The target, D-ribose pyranase from Gammaproteobacteria: MKKSTLLNSELSYLVATLGHTDEITICDAGLPIPDEVTRIDLALTHGVPSFLETVRVILSESQIESVIVAQEFAQVSPVLHEALYRELKAEEQLCGKPIAIQYISHEAFKQRTLQSRAVVRTGECTPYANVIFQAGVVF

The starting design, a 74-residue minibinder: QGEMSDEELREYFEEFYEASGIMESFADFLLYNIRQNLDLFEEDEDEYSDEERAYTARFIARLERLAAEALAEQ

Co-folded model of the target and the binder:
């Protein structure tokens, strides 16, 4: 049995196979996911799993060097955006490495998801609650 | 901060609601989001500065006004 926090088999495989600079997207329940991109659909119902729970679990198993969010995230859903910011700052402190945050338009964000190894869909129903993680190195 | 108008904020919420189709009505979607914002604030209450508390309260009040408008339109 796995002893870590992350139990989901598809996410465990994804995280274990990430190379430096590979990208993954964690998204709200409404983000359109192109057919060309691997979908890992965790959504059970409204808010389950939440965006933040999913972020926390993935951060616990992966080293992230930068993230991309839509500008609209901070404008339309400022409370959840601030919560994400606090999670990223806590991770920086824990790992001793900076995590850069880049803001782009939501339209550009949707185009960027085509480069992701996978898009992880949550049950989050808060508008624009999406983030692209860019994998770092542990060494 | 250059806050967007309440009309612009409503348009963003309407766009997400229409794309997702998750709730029974737009008013229910706004009420759901008000609850989510309150729950987030309560979860991390000790970490908020006075300025952050004031901003969050103001944002939730904006959503409450939008929800009241949406309910009145039904």
């Amino acid at each position: 049995m796995k002893k870590s926090t992350l139990l989901n088999s598809e996410l465990s495989y994804l995280v274990a196979t990430l190379g430096h600079t590979d990208e993954i997207t964690i998204c709200d329940a409404g983000l359109p996911i192109p057919d060309e991109v691997t979908r890992i659909d965790l959504a059970l119902t409204h808010g389950v799993p939440s965006f933040l729970e999913t972020v926390r679990v993935i951060l616990s198993e992966s080293q992230i060097e930068s993230v991309i969010v839509a500008q609209e995230f901070a404008q339309v859903s400022p409370v959840l955006h601030e919560a994400l910011y606090r999670e990223l700052k806590a991770e920086e402190q824990l790992c001793g490495k900076p995590i850069a945050i880049q803001y782009i338009s939501h339209e550009a964000f949707k185009q960027r998801t085509l480069q992701s190894r996978a898009v992880v869909r949550t049950g989050e129903c808060t508008p624009y609650a999406n983030v692209i993680f860019q994998a770092g190195v542990v060494f | 901060q250059g806050e967007m108008s309440d009309e612009e904020l409503r348009e963003y919420f309407e766009e997400f609601y229409e794309a997702s189709g998750i709730m029974e009505s737009f008013a229910d979607f706004l009420l759901y989001n008000i609850r989510q914002n309150l729950d987030l604030f309560e979860e991390d209450e000790d970490e908020y500065s006075d300025e952050e508390r004031a901003y969050t309260a103001r944002f939730i009040a904006r959503l409450e006004r939008l929800a009241a408008e949406a309910l009145a339109e039904q």

The target's site combined loops (Asp28 to Gly30, His46, Cys125 to Tyr128) with a helical surface offering nonpolar Val76, Pro78, Val79 and Leu80 alongside charged Glu82 and Arg86. All structures and outcomes here were computed, not measured in a lab. In each contact below, the binder residue comes first and its target partners follow.

## Trial 1: Phe16Met, Met23Gln, Glu52Asn

Phe16 lay against target Asp28, Gly30 and Cys125 to Pro127, Met23 touched His46, and Glu52 sat near the similarly charged Glu82. The changes yielded a binder predicted to grip far less firmly than the starting design. No reliable pose emerged, so losing the ring at 16 was only a plausible cause.

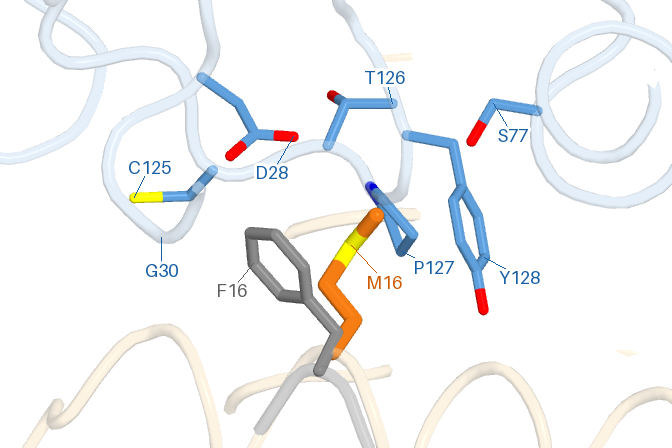
Phe16Met overlaid on the earlier pose, with the old side chain gray, the new orange, and target residues including Asp28 and Pro127 blue. Dashes in these pictures mark polar contacts in a single prediction; some don't hold up in repeat predictions, and the text doesn't count them.

## Trial 2: Ile22Met, Met23Phe

In the binder's loop, Ile22 touched target His46 and Cys125, and Met23 touched His46. The binder bearing both changes outperformed the start in the prediction and became the working design. Met22 rested on Ala29 and Cys125, keeping a backbone hydrogen bond to His46, while Phe23 spanned His46 and Cys125. A flexible chain beside a broad ring probably fitted these loops better.

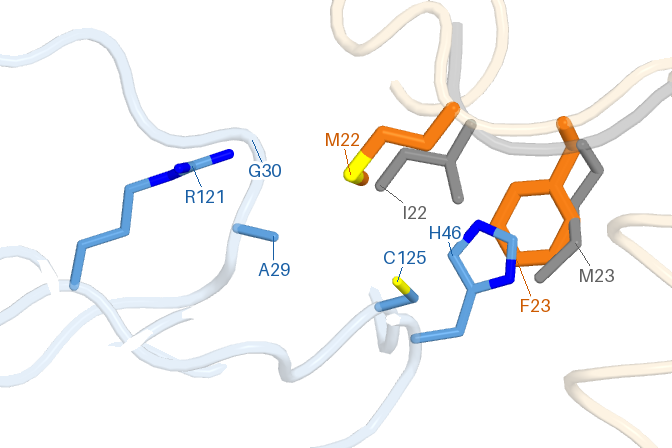
Ile22Met and Met23Phe with target Ala29, His46 and Cys125.

## Trial 3: Phe16Tyr, Tyr48Glu, Glu52Ala

Phe16 sat among the target's loops, Tyr48 leaned on Arg86, and Glu52 now formed a salt bridge with Arg86. These changes sharply lowered predicted affinity. The pose shifted, with Tyr16 hydrogen-bonding to His106 and Lys110, while Glu48 and Ala52 had no lasting partners. The added hydroxyl may not have fitted where phenylalanine had.

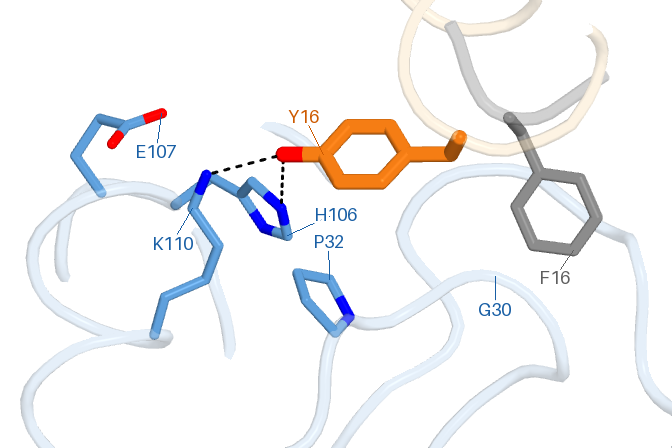
Phe16Tyr with target Gly30, His106 and Lys110, the old binder overlaid on the new pose.

## Trial 4: Phe23Ile, Glu52Asp

Phe23 covered target His46 and Cys125, and Glu52 paired with Arg86. Modelled binding afterward was far worse than the working design's. Ile23 kept the same partners, but the shorter Asp52 lost the salt bridge. Either that loss or a poorer fit without the ring could have been responsible.

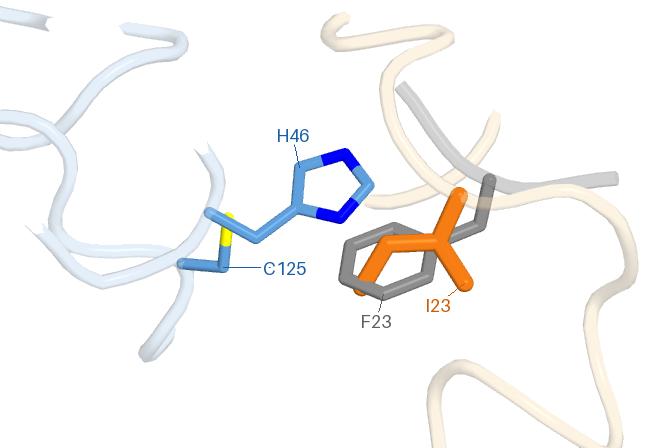
Phe23Ile with target His46 and Cys125.

## Trial 5: Met22Ile, Phe23Ile

Met22 touched target Ala29 and Cys125, and Phe23 touched His46 and Cys125. The pair of changes appeared highly detrimental to predicted binding. Both isoleucines retained those partners, so the contacts offered no explanation. Branching close to the backbone may have suited this loop poorly.

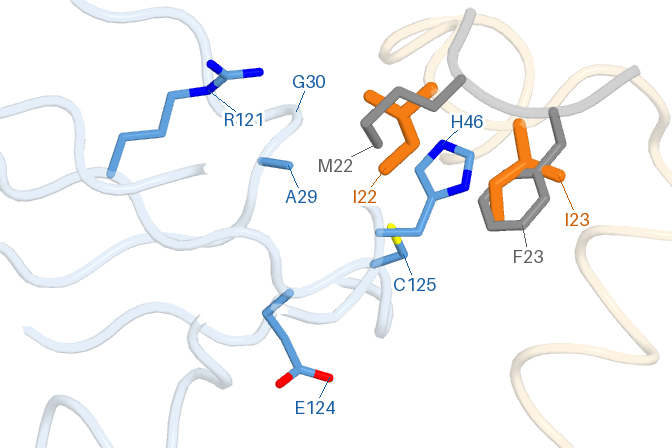
Met22Ile and Phe23Ile with target Ala29, His46 and Cys125.

## Trial 6: Tyr12Phe, Asn37Gly

Tyr12, in the first helix, met target Glu72, Val76 and Tyr128, and Asn37, in the second, met Val79. Set against the working design, this variant was a far weaker predicted binder. Phe12 kept its partners, whereas Gly37 lost Val79. Glycine may have loosened the helix, though the missing hydroxyl could also have mattered.

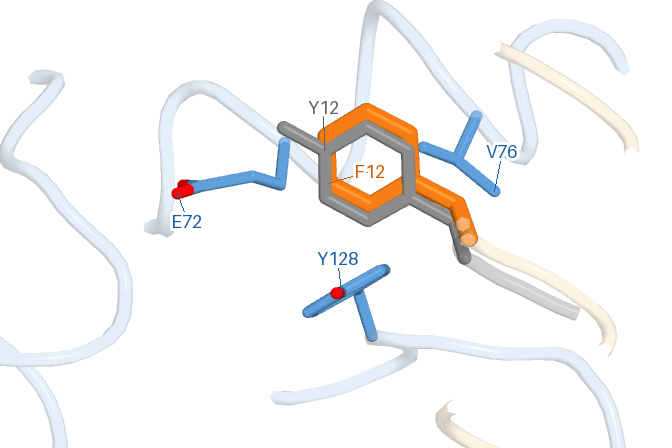
Tyr12Phe with target Glu72, Val76 and Tyr128.

## Trial 7: Leu9Ile, Asn33Ile, Phe59Arg

Leu9 touched target Val76, Asn33 hydrogen-bonded to the Cys125 backbone, and Phe59 covered Val76, Pro78 and Val79. The resulting binder was expected to grip far less firmly than the working design. It could not be placed with confidence. Isoleucine's side chain cannot hydrogen-bond, and arginine probably suited the nonpolar patch badly.

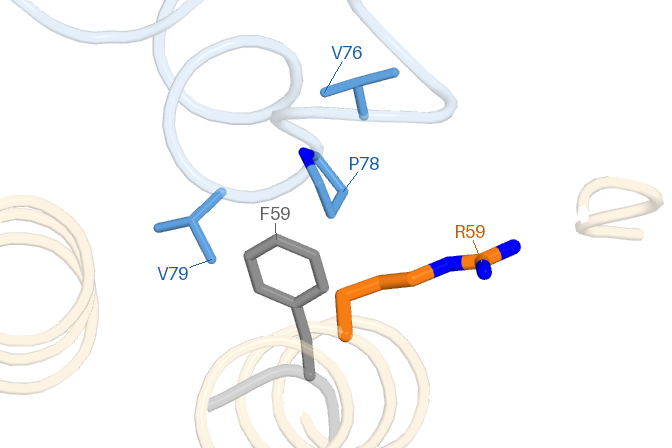
Phe59Arg with target Val76, Pro78 and Val79.

## Trial 8: Tyr12Leu, Phe29Val

Tyr12 lay across target Glu72, Val76 and Tyr128, and Phe29, in the second helix, rested on Pro127. The binder bearing these changes greatly underperformed the working design in the prediction. Leu12 reached Pro127 and Tyr128 instead, and Val29 made no stable contact. The smaller side chains probably left gaps.

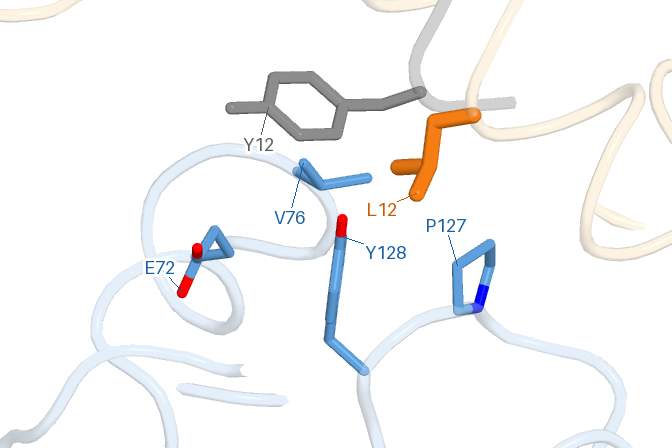
Tyr12Leu with target Glu72, Val76, Pro127 and Tyr128.

## Trial 9: Met4Pro, Leu38Arg, Ala57Glu

Met4, ahead of the first helix, touched target Gln75, while helical Leu38 and Ala57 had no regular target partners. The changes raised predicted affinity and were carried forward. Pro4 still touched Gln75, and Arg38 and Glu57 gained no partners, so contacts did not explain the gain. A stiffer loop or better surface charges might have stabilized the binder.

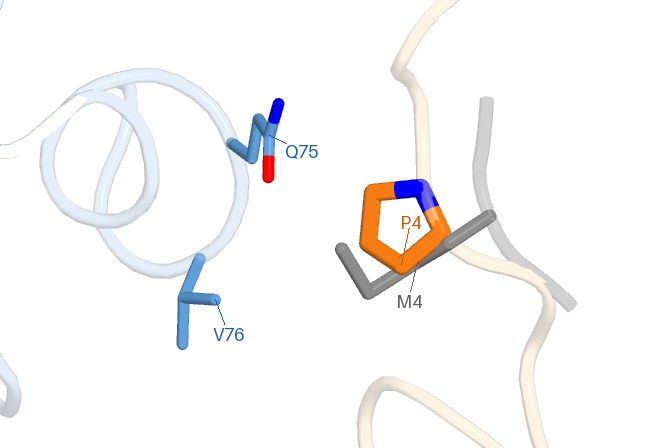
Met4Pro with target Gln75 and Val76.

## Trial 10: Leu9Tyr, Phe13Met, Ser20Pro

Along the first helix, Leu9 touched target Val76, Phe13 bridged Val76 and Pro127, and Ser20 grazed Gly30. Computed binding afterward was worse than the working design's. Tyr9 added a hydrogen bond to the Val76 backbone, but Met13 kept only Pro127 and Pro20 lost contact. Thinner packing or proline's strain on the helix may have outweighed the new bond.

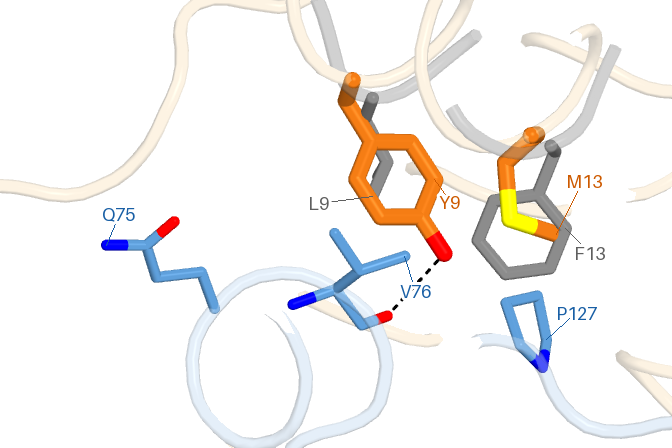
Phe13Met and Leu9Tyr with target Gln75, Val76 and Pro127.

## Trial 11: Leu9Lys, Tyr12Gly, Phe29Tyr

Leu9 met target Val76, Tyr12 met Glu72, Val76 and Tyr128, and Phe29 met Pro127. Together the changes appeared detrimental to modelled binding. Lys9 and Tyr29 hydrogen-bonded to the backbones of Gln75 and Cys125 respectively, but Gly12 hardly reached the target and Asn33 lost its bond to Cys125. The new bonds apparently could not repay those losses.

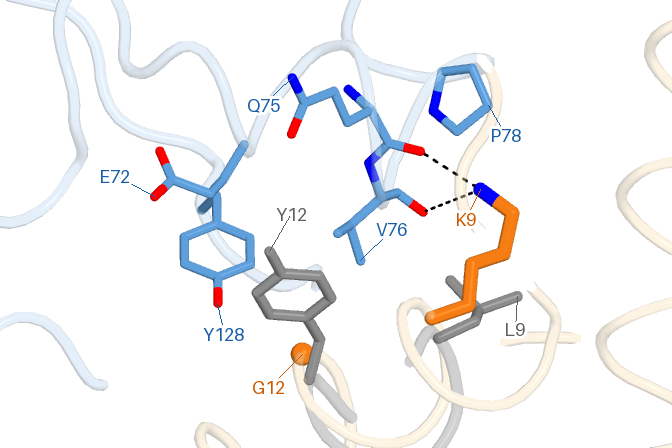
Tyr12Gly and Leu9Lys with target Gln75, Val76 and Tyr128.

## Trial 12: Phe29His, Asn37Ile, Phe59Met

Phe29 rested on target Pro127, Asn37 on Val79, and Phe59, in the third helix, on Pro78. Against the working design, the variant was predicted to be a much weaker binder. All three replacements only brushed the target, suggesting that phenyl rings fitted its prolines better.

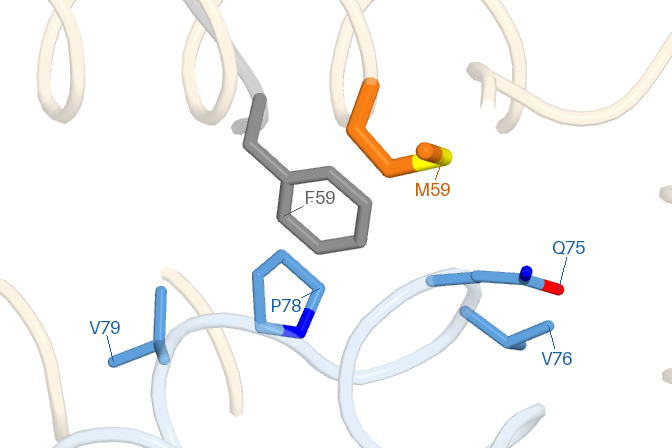
Phe59Met with target Gln75, Val76 and Pro78.

## Trial 13: Phe16Glu, Asn33Phe, Asp44Gln

Phe16 nestled among the target's loops, Asn33 bonded to the Cys125 backbone, and Asp44 formed a salt bridge with Arg86. The changes yielded a far looser predicted grip than the working design's. Glu16 kept Pro127 but sat near Asp28, Phe33 touched Ser77, Thr126 and Pro127, and Gln44 touched Ala83. Charge repulsion and lost polar bonds were likely contributors.

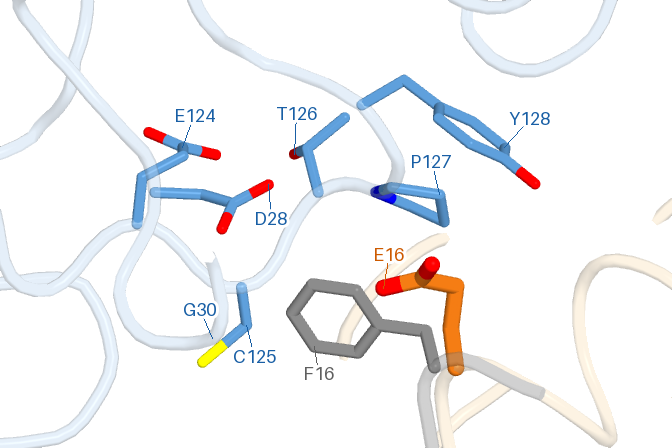
Phe16Glu with target Asp28, Gly30 and Pro127.

## Trial 14: Phe23Leu, Phe29Met

Phe23 spanned target His46 and Cys125, and Phe29 touched Pro127. In the prediction, this binder fell far short of the working design. Leu23 held only His46, and Met29 merely skimmed Cys125. Hydrophobicity alone seemed no substitute for broad, flat rings.

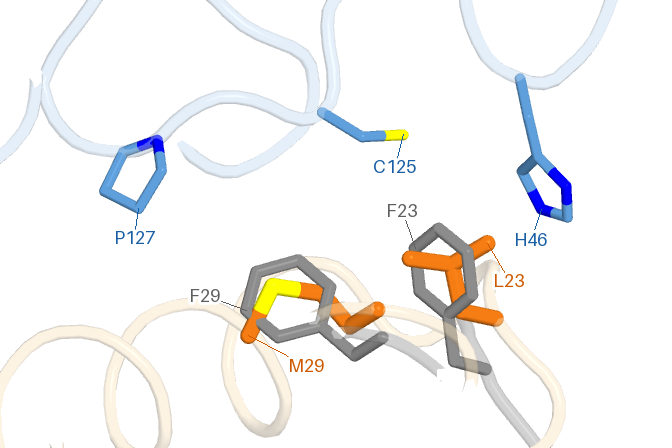
Phe23Leu and Phe29Met with target His46, Cys125 and Pro127.

## Trial 15: Phe16His, Phe23Leu, Glu47Gln

Phe16 touched target Asp28, Gly30, Cys125 and Pro127, Phe23 touched His46 and Cys125, and Glu47 touched Arg86. The changes greatly lowered computed affinity. His16 retained only Pro127 and Leu23 only His46, while Gln47 stayed on Arg86. Reduced coverage of the target's loops was the likeliest reason.

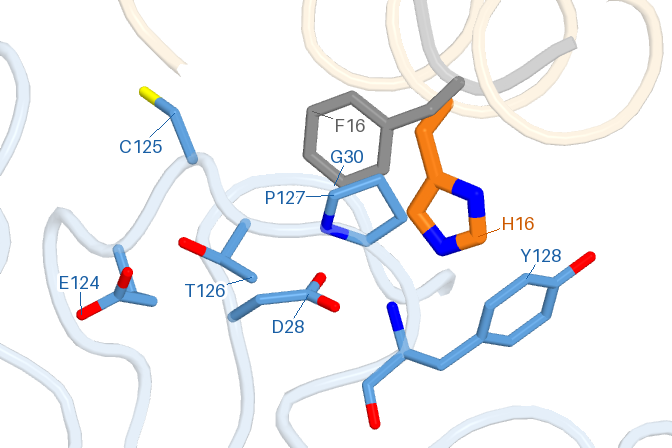
Phe16His with target Asp28, Cys125 and Pro127.

## Trial 16: Tyr12Phe, Phe23Glu

Tyr12 lay on target Glu72, Val76 and Tyr128, and Phe23 on His46 and Cys125. Predicted binding afterward was far worse than the working design's. Phe12 lost Glu72, Glu23 disengaged, and Met22 lost its backbone bond to His46. A charge at 23 may have drawn the loop toward solvent.

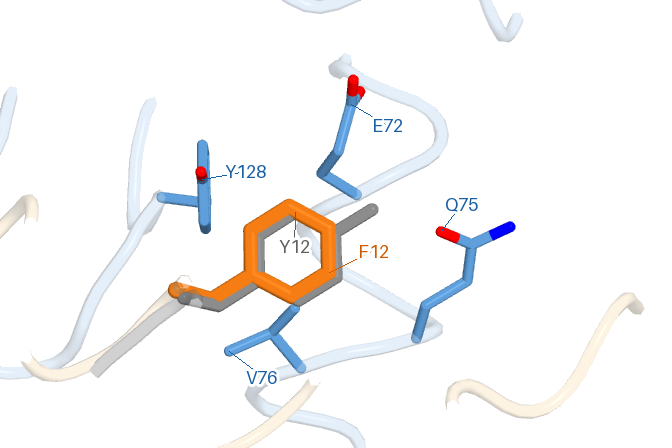
Tyr12Phe with target Glu72, Val76 and Tyr128.

## The final design

The best design came from trial 9, combining Met4Pro, Leu38Arg and Ala57Glu with the earlier Ile22Met and Met23Phe. It was predicted to bind far better than the start, with a confidently modelled interface.

Its sequence: QGEPSDEELREYFEEFYEASGMFESFADFLLYNIRQNRDLFEEDEDEYSDEERAYTERFIARLERLAAEALAEQ

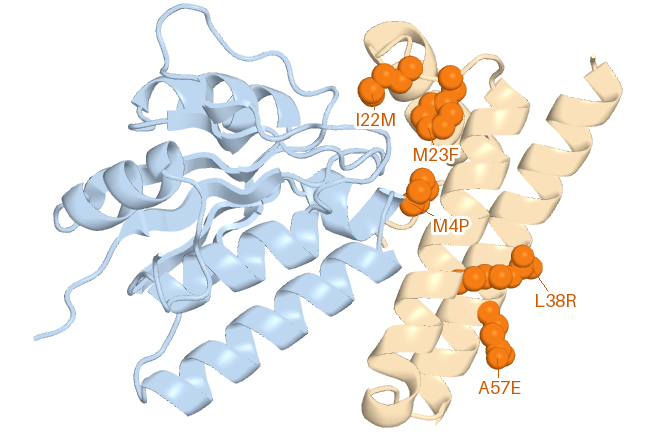
The final complex, with the target pale blue, the binder pale orange, and side chains differing from the start as orange spheres.

## What the target wanted

The predictions favored binder phenylalanines at 16, 23 and 29 against the target's loops, with methionine at 22. Leu9, Tyr12 and Phe13 covered target Val76, and Phe59 covered Pro78. Polar support came from Asn33 bonding to the Cys125 backbone and Asp44 pairing with Arg86. The binder's Pro4, Arg38 and Glu57 were favored as a set.

The predictions argued against shrinking the aromatic side chains or making them polar, placing an acid near target Asp28, and putting glycine or proline in contacting helices. Because every trial combined changes, each preference at a single position remained an inference.